The target was the beta subunit of a C-deglycosylation enzyme from Bacillota, possibly just one domain of it. The site lay across several of its strands and neighbouring loops.

Target sequence: MYDNHILTDVGCRNVWENGKKVGYGVNLKINYYRGLPLCCVDEIALEVDGEKVDPADMVVQHRGREYPYLEILKDDFPTDFYWVFGEMLRVVIKKENGIAQGRHQVKLKLATRRSYTPTMSATCEKTLTFA

The starting binder, a helical minibinder of 85 residues: GVKEQLRSALERLKNVKKNDAEGFIDILSQILSILEKQGGQNKDIKYAKAYMMISALLKEFVKKEEDDFTFYREQTIAILEKLLN

Here is the predicted structure of the unmutated complex.
């Protein structure tokens, strides 16, 4: 299902470490009105300017905590890290020299699940302005 | 340390050329990256407040789509100087 709500240009910017651009970040919103624990995320898939982002290059930031994206998919990921409706989840994409400032086409697929129900999937494709 | 990194970024901010909006944005993004690391779990609330304020300034500047960043630069300098003193 297409959902414009799950992707925002708020917080689209480069990320710096030790004086160098090491990647860029985007903020997501959950596709379910009650929210869900992060362990209920089945997939976060990003494409930027038609190129798929390698899941191994994604880092998830939530409430001051940081996890490699692939860690949140593991069966032992904590069940009490809740992502509520309207709350931004930040994904940092590792990329040497970051992303060029200006407009980029971003496609997001967000798949989540509840106990005993099929996976809910939402997609969004937008032009976002990166700072 | 964090204060040394912020002072370095502050010096860059004070010296950014008036016609270099791209450079201004890069400097603010660098500042936000530094503050973001300090504003997390069990961290100093002063850094979290500075992060929120500067993030809002950058958002408003980018949204306006204009080159004159003077107001936003001055406000960011004031926030950082208060934080570092």
């Amino acid at each position: 299902m297409y959902d414009n709500h799950i992707l925002t240009d708020v917080g689209c910017r480069n990320v710096w470490e030790n004086g160098k651009k090491v990647g860029y970040g985007v903020n997501l919103k959950i596709n379910y009105y009650r929210g869900l624990p992060l362990c209920c995320v089945d997939e976060i898939a990003l494409e930027v300017d038609g190129e798929k982002v390698d899941p191994a290059d994604m880092v998830v930031q939530h409430r001051g905590r940081e996890y490699p994206y692939l860690e949140i998919l593991k069966d032992d990921f904590p069940t009490d890290f809740y992502w509520v409706f309207g709350e931004m989840l930040r994904v940092v994409i590792k990329k040497e020299n970051g992303i060029a400032q200006g407009r980029h086409q971003v496609k997001l697929k967000l798949a989540t699940r509840r106990s005993y129900t099929p996976t809910m999937s939402a997609t969004c494709e937008k032009t976002l302005t990166f700072a | 340390g964090v204060k040394e990194q912020l002072r370095s970024a502050l010096e860059r901010l004070k010296n950014v050329k008036k016609n270099d909006a791209e450079g201004f944005i890069d400097i603010l993004s660098q500042i936000l990256s530094i503050l973001e690391k300090q504003g997390g779990q069990n961290k100093d609330i002063k850094y979290a407040k500075a992060y929120m304020m500067i993030s809002a300034l950058l958002k408003e500047f980018v949204k306006k789509e204009e080159d004159d960043f003077t107001f936003y630069r001055e406000q960011t300098i004031a926030i950082l100087e208060k934080l570092l003193n």

All structures and binding effects described here were computed, and none was measured.

At the start, the binder's second helix lay against target R13, W16 and Q101, while its third helix reached target V10, R13, T129 and A131. Each candidate was made from the baseline, the best design up to that point, and compared with it.

The first candidate changed Q to N at position 41 and K to D at position 59. The predicted call: far better. On the third helix, binder D59 rested against target V10 as the lysine had, and added a hydrogen bond to the backbone of target G11. In a binder loop, N41 lost the glutamine's hydrogen bond to the backbone of target G64. Elsewhere, binder S29 gained contacts with target R13 and W16, while binder E36 lost its salt bridges to target R13 and R90. Both edits entered the baseline, their separate effects still unknown.

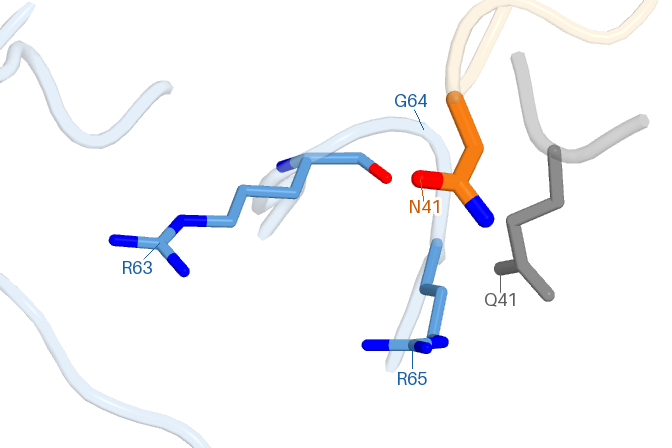
Q to N at position 41, with the old side chain gray, the new one orange, and target R63, G64 and R65 blue. Each close-up shows one of several predicted models, with close polar atoms joined by dashes; the text counts only contacts that most of the models share.

Introducing D to R at position 26 and Y to F at position 51 gave a steep decline in predicted binding. Binder D26, on the second helix, had touched target W16, paired with target K21 and hydrogen-bonded to target Q101. Binder Y51 had hydrogen-bonded to target R13. The candidate could not be placed reliably, and either charge repulsion near that lysine or the missing tyrosine hydroxyl might have been responsible.

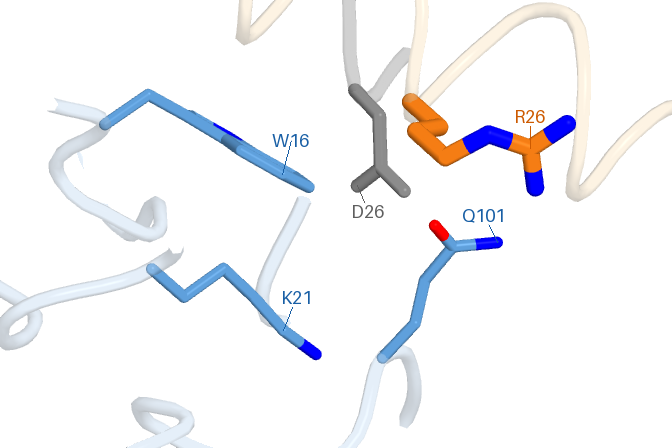
D to R at position 26, with target W16, K21 and Q101.

Consider S to F at position 33, which was predicted to worsen binding greatly. This second-helix serine had hydrogen-bonded to the backbone of target W16. The phenylalanine lay against target V15 and W16 but had no hydroxyl for that bond, and binder K37 lost its salt bridge to target E17. Extra nonpolar contact apparently did not repay the polar losses.

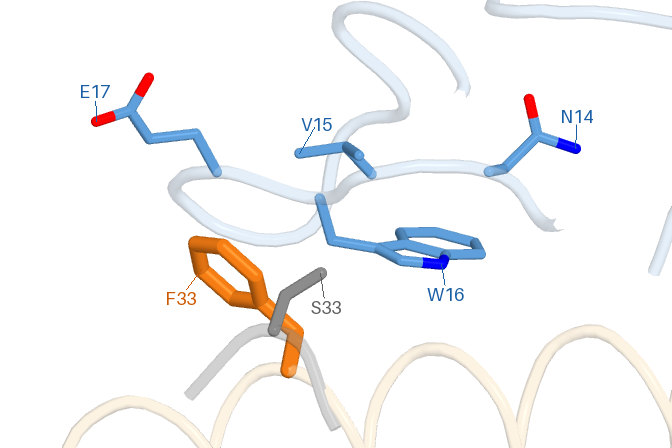
S to F at position 33, beside target N14 through E17.

With N to Q at position 41, the binder was expected to bind more tightly. Either side chain only grazed the target around G64 and R65, so local contacts explained little, though binder E36 regained its salt bridge to target R90. This became the baseline. It differed from the start only at position 59, which tied the earlier gain to the aspartate.

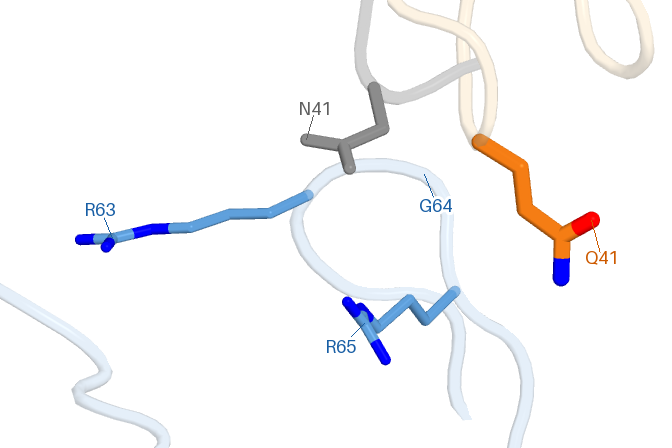
N to Q at position 41, near target R63, G64 and R65.

For D to E at position 59, the predicted call was far worse, and no dependable complex emerged. Glutamate keeps the charge but is one carbon longer, so the aspartate's fit against target V10 and the G11 backbone probably depended on its reach.

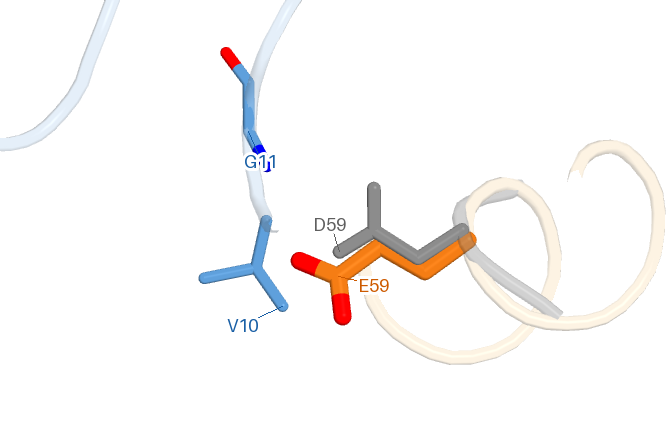
D to E at position 59, laid onto the earlier pose beside target V10 and G11.

Changing Y to D at position 51 and L to W at position 58 brought a large drop in computed binding. These third-helix residues had supplied a hydrogen bond to target R13 and packing against target A131, respectively. Aspartate may have been too short or tryptophan too bulky, but the binder's placement was too uncertain to tell.

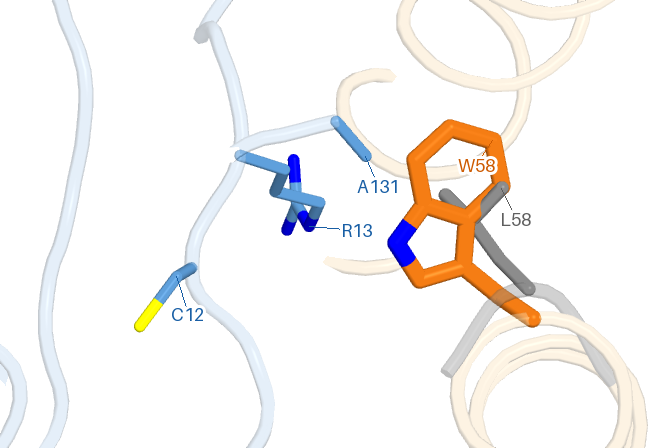
L to W at position 58, laid onto the earlier pose with target C12, R13 and A131.

Take E to R at position 22, which left predicted binding about the same. On the second helix, arginine kept the packing against target Q101 and the hydrogen bond made through the binder's own backbone, and added one to that glutamine's backbone. Such contacts need no particular charge, which may explain the tolerance. The edit was not kept.

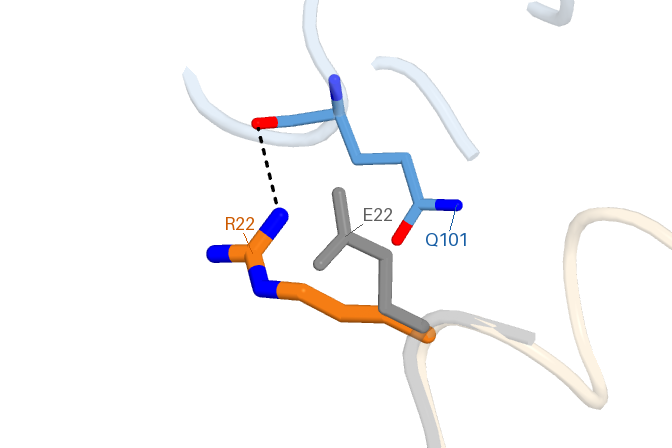
E to R at position 22, next to target Q101.

With S to F at position 33, now tried on the updated baseline, the binder was expected to bind far less tightly. Packing on target V15 and W16 again came at the expense of the serine's hydrogen bond. Salt bridges from binder E36 to target R90 and binder K37 to target E17 also vanished, suggesting that the ring disturbed the next turn of the helix.

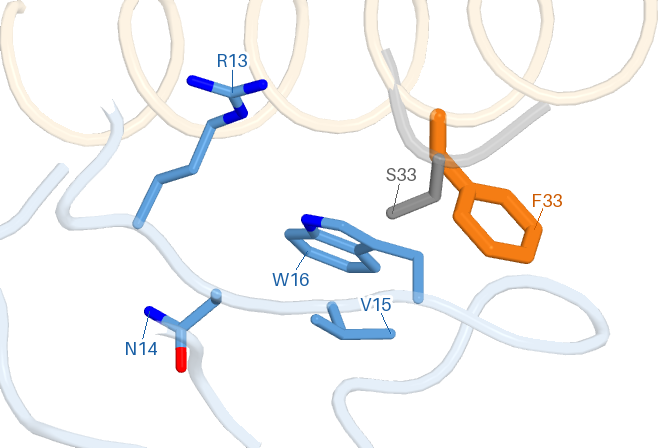
S to F at position 33, beside target R13 through W16.

Next came E to M at position 22 and L to F at position 58. The predicted call: far worse. The old residues had contacted target Q101 and A131, respectively. With no trustworthy arrangement for the new ones, the loss could not be assigned to either edit.

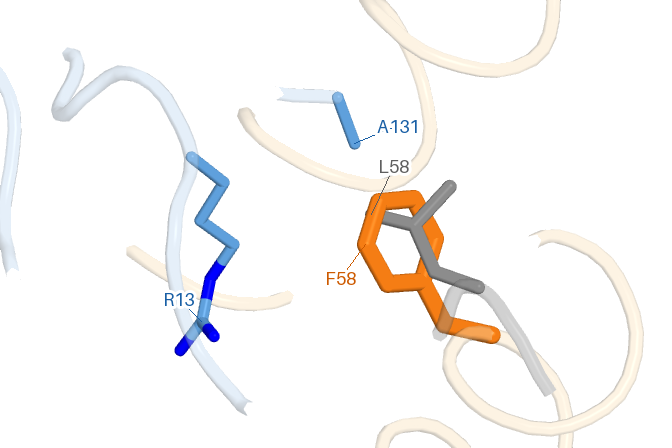
L to F at position 58, with target R13 and A131.

Introducing D to F at position 26 and K to Y at position 37 produced a sharp decline in modelled binding and left the pose unresolved. Binder D26 had paired with target K21, and binder K37 with target E17. Neutral aromatic rings cannot form salt bridges, a plausible cost to the second helix.

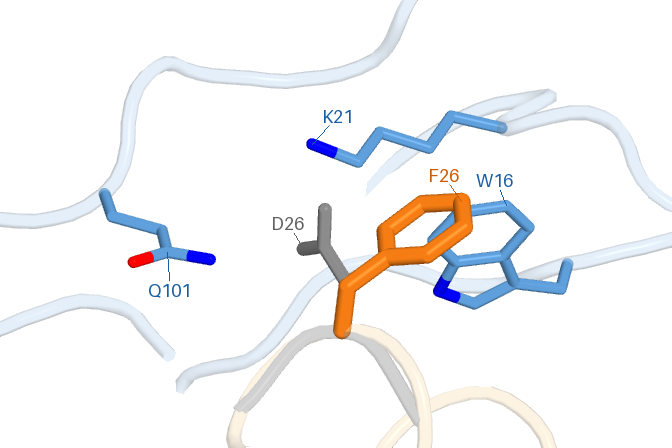
D to F at position 26, laid onto the earlier pose with target W16, K21 and Q101.

Consider L to F at position 58 alone, which was predicted to weaken binding severely. The ring kept the leucine's contact with target A131 and also reached target R13, but binder D59 lost its hydrogen bond to target G11. The added bulk seemed to come at the expense of a valuable neighbour.

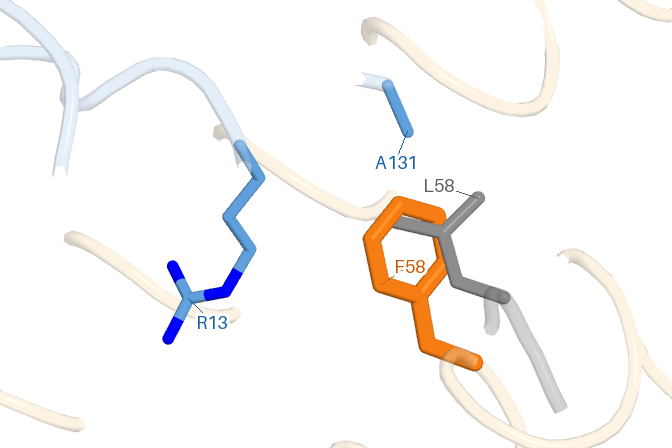
L to F at position 58, shown against target R13 and A131.

With D to T at position 26 and S to Q at position 29, the binder was expected to hold much less tightly, and its position could not be settled. Threonine lacked the charge that had paired with target K21. Glutamine may have crowded the spot where the small second-helix serine had touched target R13 and hydrogen-bonded to target W16.

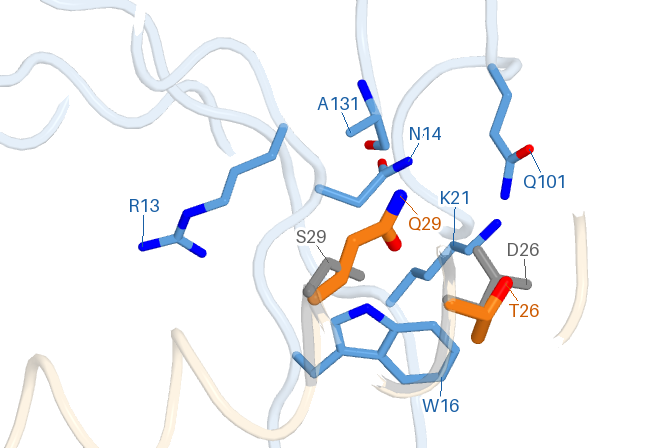
D to T at position 26 and S to Q at position 29, laid onto the earlier pose near target R13, W16, K21 and Q101.

For D to N at position 59, the computed call was far worse, with no reliable picture of the complex. Asparagine is close to aspartate in size but neutral, and replaces an accepting oxygen with a donor group. Together with the glutamate result, this suggested that the target's V10 and G11 loop favored a carboxylate on a short side chain.

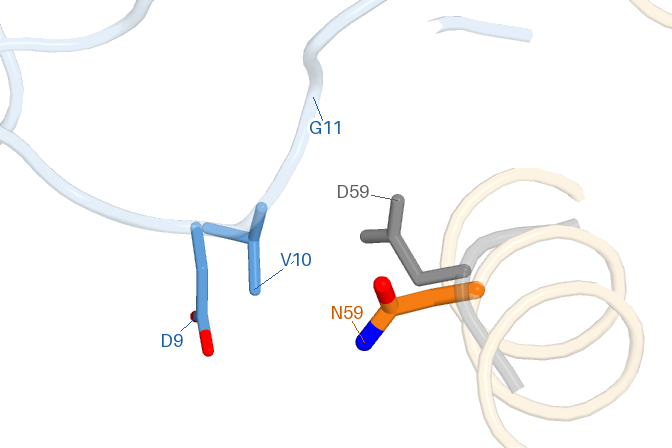
D to N at position 59, laid onto the earlier pose beside target D9, V10 and G11.

Changing E to N at position 22 and D to Q at position 26 gave a large fall in predicted binding. Binder N22 hydrogen-bonded to target Q101 but no longer packed there. Binder Q26 stayed against target W16 but lost the links to target K21 and Q101. A new hydrogen bond from binder E36 to target Q61 evidently did not compensate.

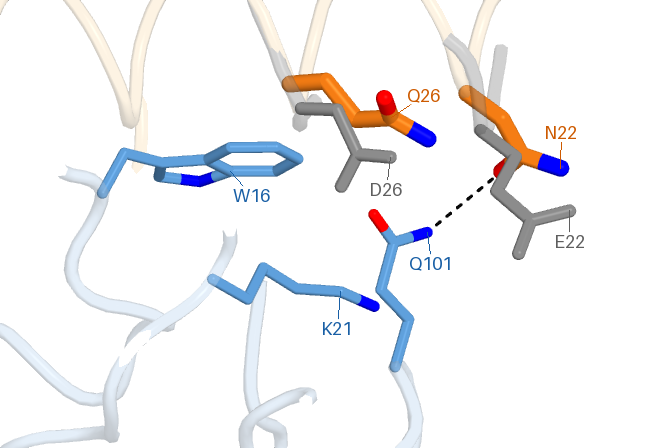
E to N at position 22 and D to Q at position 26, with target W16, K21 and Q101.

Take D to G at position 26 with E to Y at position 36, which made modelled binding much worse and yielded no credible pose. Glycine removed the side chain that had met target W16, K21 and Q101, and it tends to destabilize helices. Tyrosine removed a second-helix charge suited to target R13 and R90. Either could have mattered.

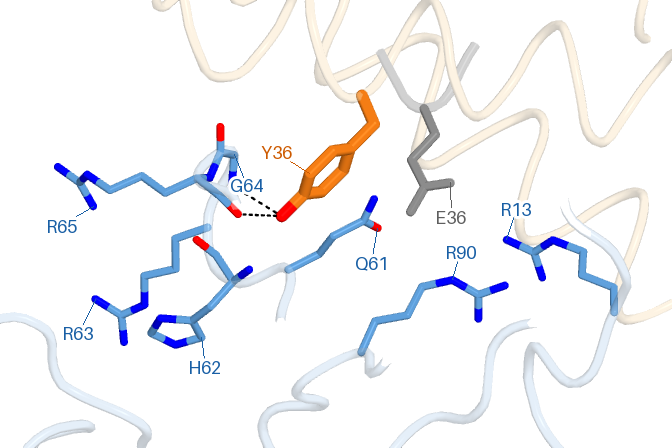
E to Y at position 36, with target R13, R90 and Q61 through R65.

With L to E at position 32 and D to S at position 59, the binder was expected to bind less tightly. On the second helix, E32 kept the leucine's packing on target R13 and added a salt bridge to it. Binder S59, however, only brushed target D9 and V10, without the bond to target G11, and binder K37 lost its pairing with target E17. The decline was milder than for the other replacements of D59, perhaps cushioned by the new salt bridge or by fresh contacts from binder Q41 to target R63 and binder K63 to target D9.

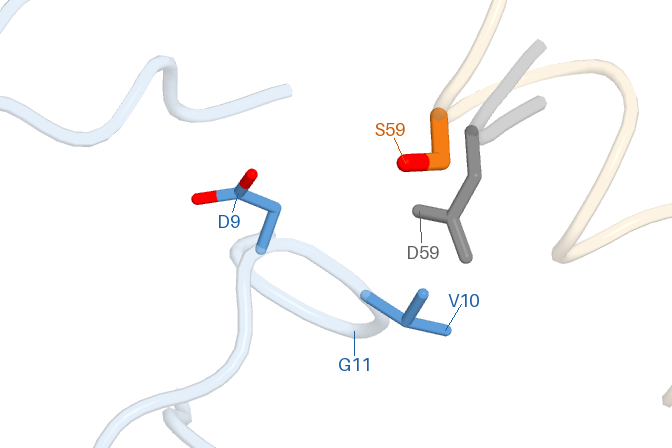
D to S at position 59, near target D9, V10 and G11.

Next came A to L at position 9 and S to Q at position 55. The predicted call: better. Position 9, on the first helix, had no lasting target contact before or after. On the third helix, Q55 hydrogen-bonded to target R13, whereas the shorter serine had made no steady contact. That bond was a plausible cause, though neither edit was tried alone. Both entered the baseline.

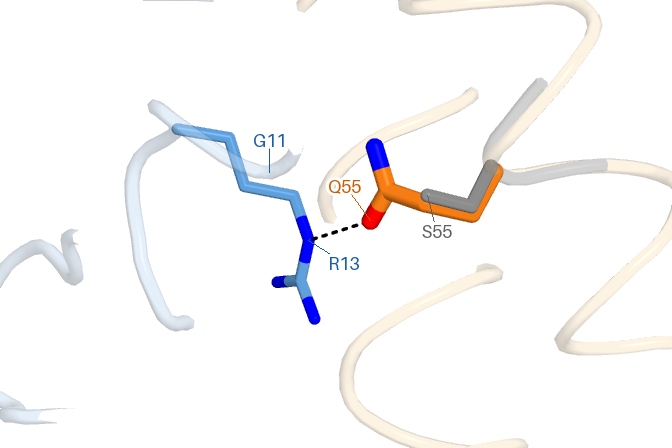
S to Q at position 55, with target G11 and R13.

Introducing I to L at position 25 and S to M at position 29 led to a steep loss of predicted binding, with no convincing placement. Binder I25 had nestled against target Q101 and A131, while binder S29 now only skimmed target R13, N14, W16 and A131. Altered branching or a longer side chain may have spoiled the second helix's close approach.

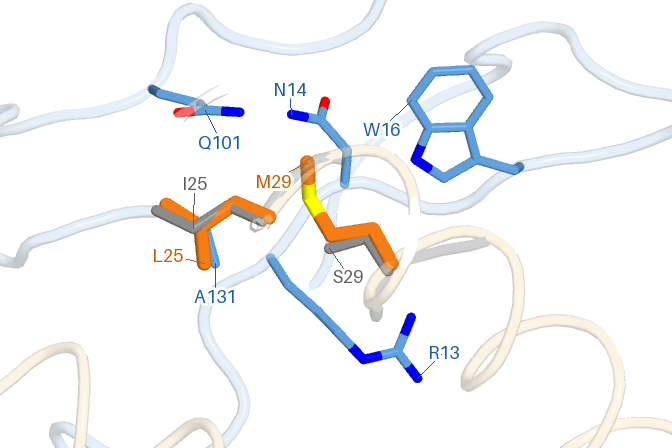
I to L at position 25 and S to M at position 29, laid onto the earlier pose near target R13, W16, Q101 and A131.

Consider D to Y at position 26, which was predicted to worsen binding greatly. In this baseline, the aspartate lay against target W16 and hydrogen-bonded to target Q101. Tyrosine touched both, but hydrogen-bonded to target K21 instead. Losing the Q101 bond or the negative charge may have outweighed the added packing.

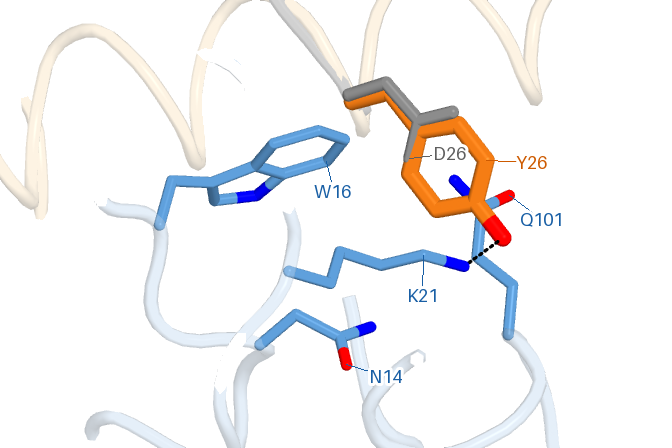
D to Y at position 26, with target N14, W16, K21 and Q101.

The best design overall carried A to L at position 9, S to Q at position 55 and K to D at position 59. It ranked far above the start in predicted binding, and its interface was modelled with confidence.

Its sequence: GVKEQLRSLLERLKNVKKNDAEGFIDILSQILSILEKQGGQNKDIKYAKAYMMIQALLDEFVKKEEDDFTFYREQTIAILEKLLN

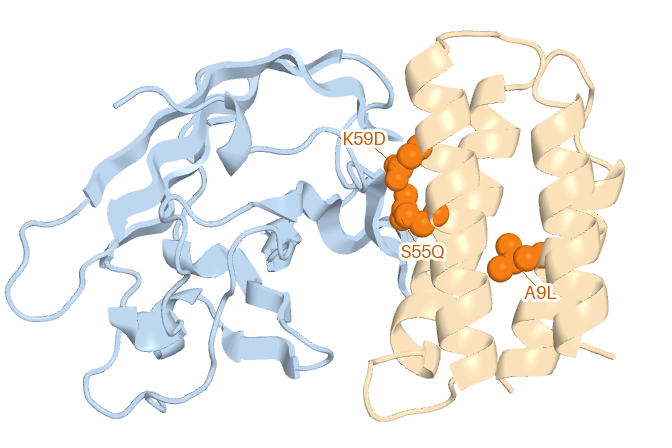
The whole final complex, with the target pale blue, the binder pale orange and the side chains that differ from the start as orange spheres.

On the binder's third helix, the predictions most clearly favored aspartate at position 59, bonded to the backbone of target G11, over lysine, glutamate or asparagine. Beside it they favored leucine at 58, against target A131, over an aromatic ring. On the second helix, they favored aspartate at 26, facing target W16 and Q101, and a small hydroxyl-bearing serine at 33 for the target's W16 backbone.

The best model also surrounded target R13 with polar partners from binder S33, E36, Y51 and Q55, plus packing from L32. It paired binder E36, K37 and E65 with target R90, E17 and R103, respectively, and set nonpolar binder I25 and V62 against target A131 and T129. Keeping binder I25, S29, E36, K37 and Y51 looked prudent, though the evidence came only from paired edits, while position 22 tolerated arginine. Above all, the predictions favored avoiding aromatic bulk at binder positions 26, 33 and 58, and preserving hydrogen bonds to the target's backbone even where a larger side chain offered more contact.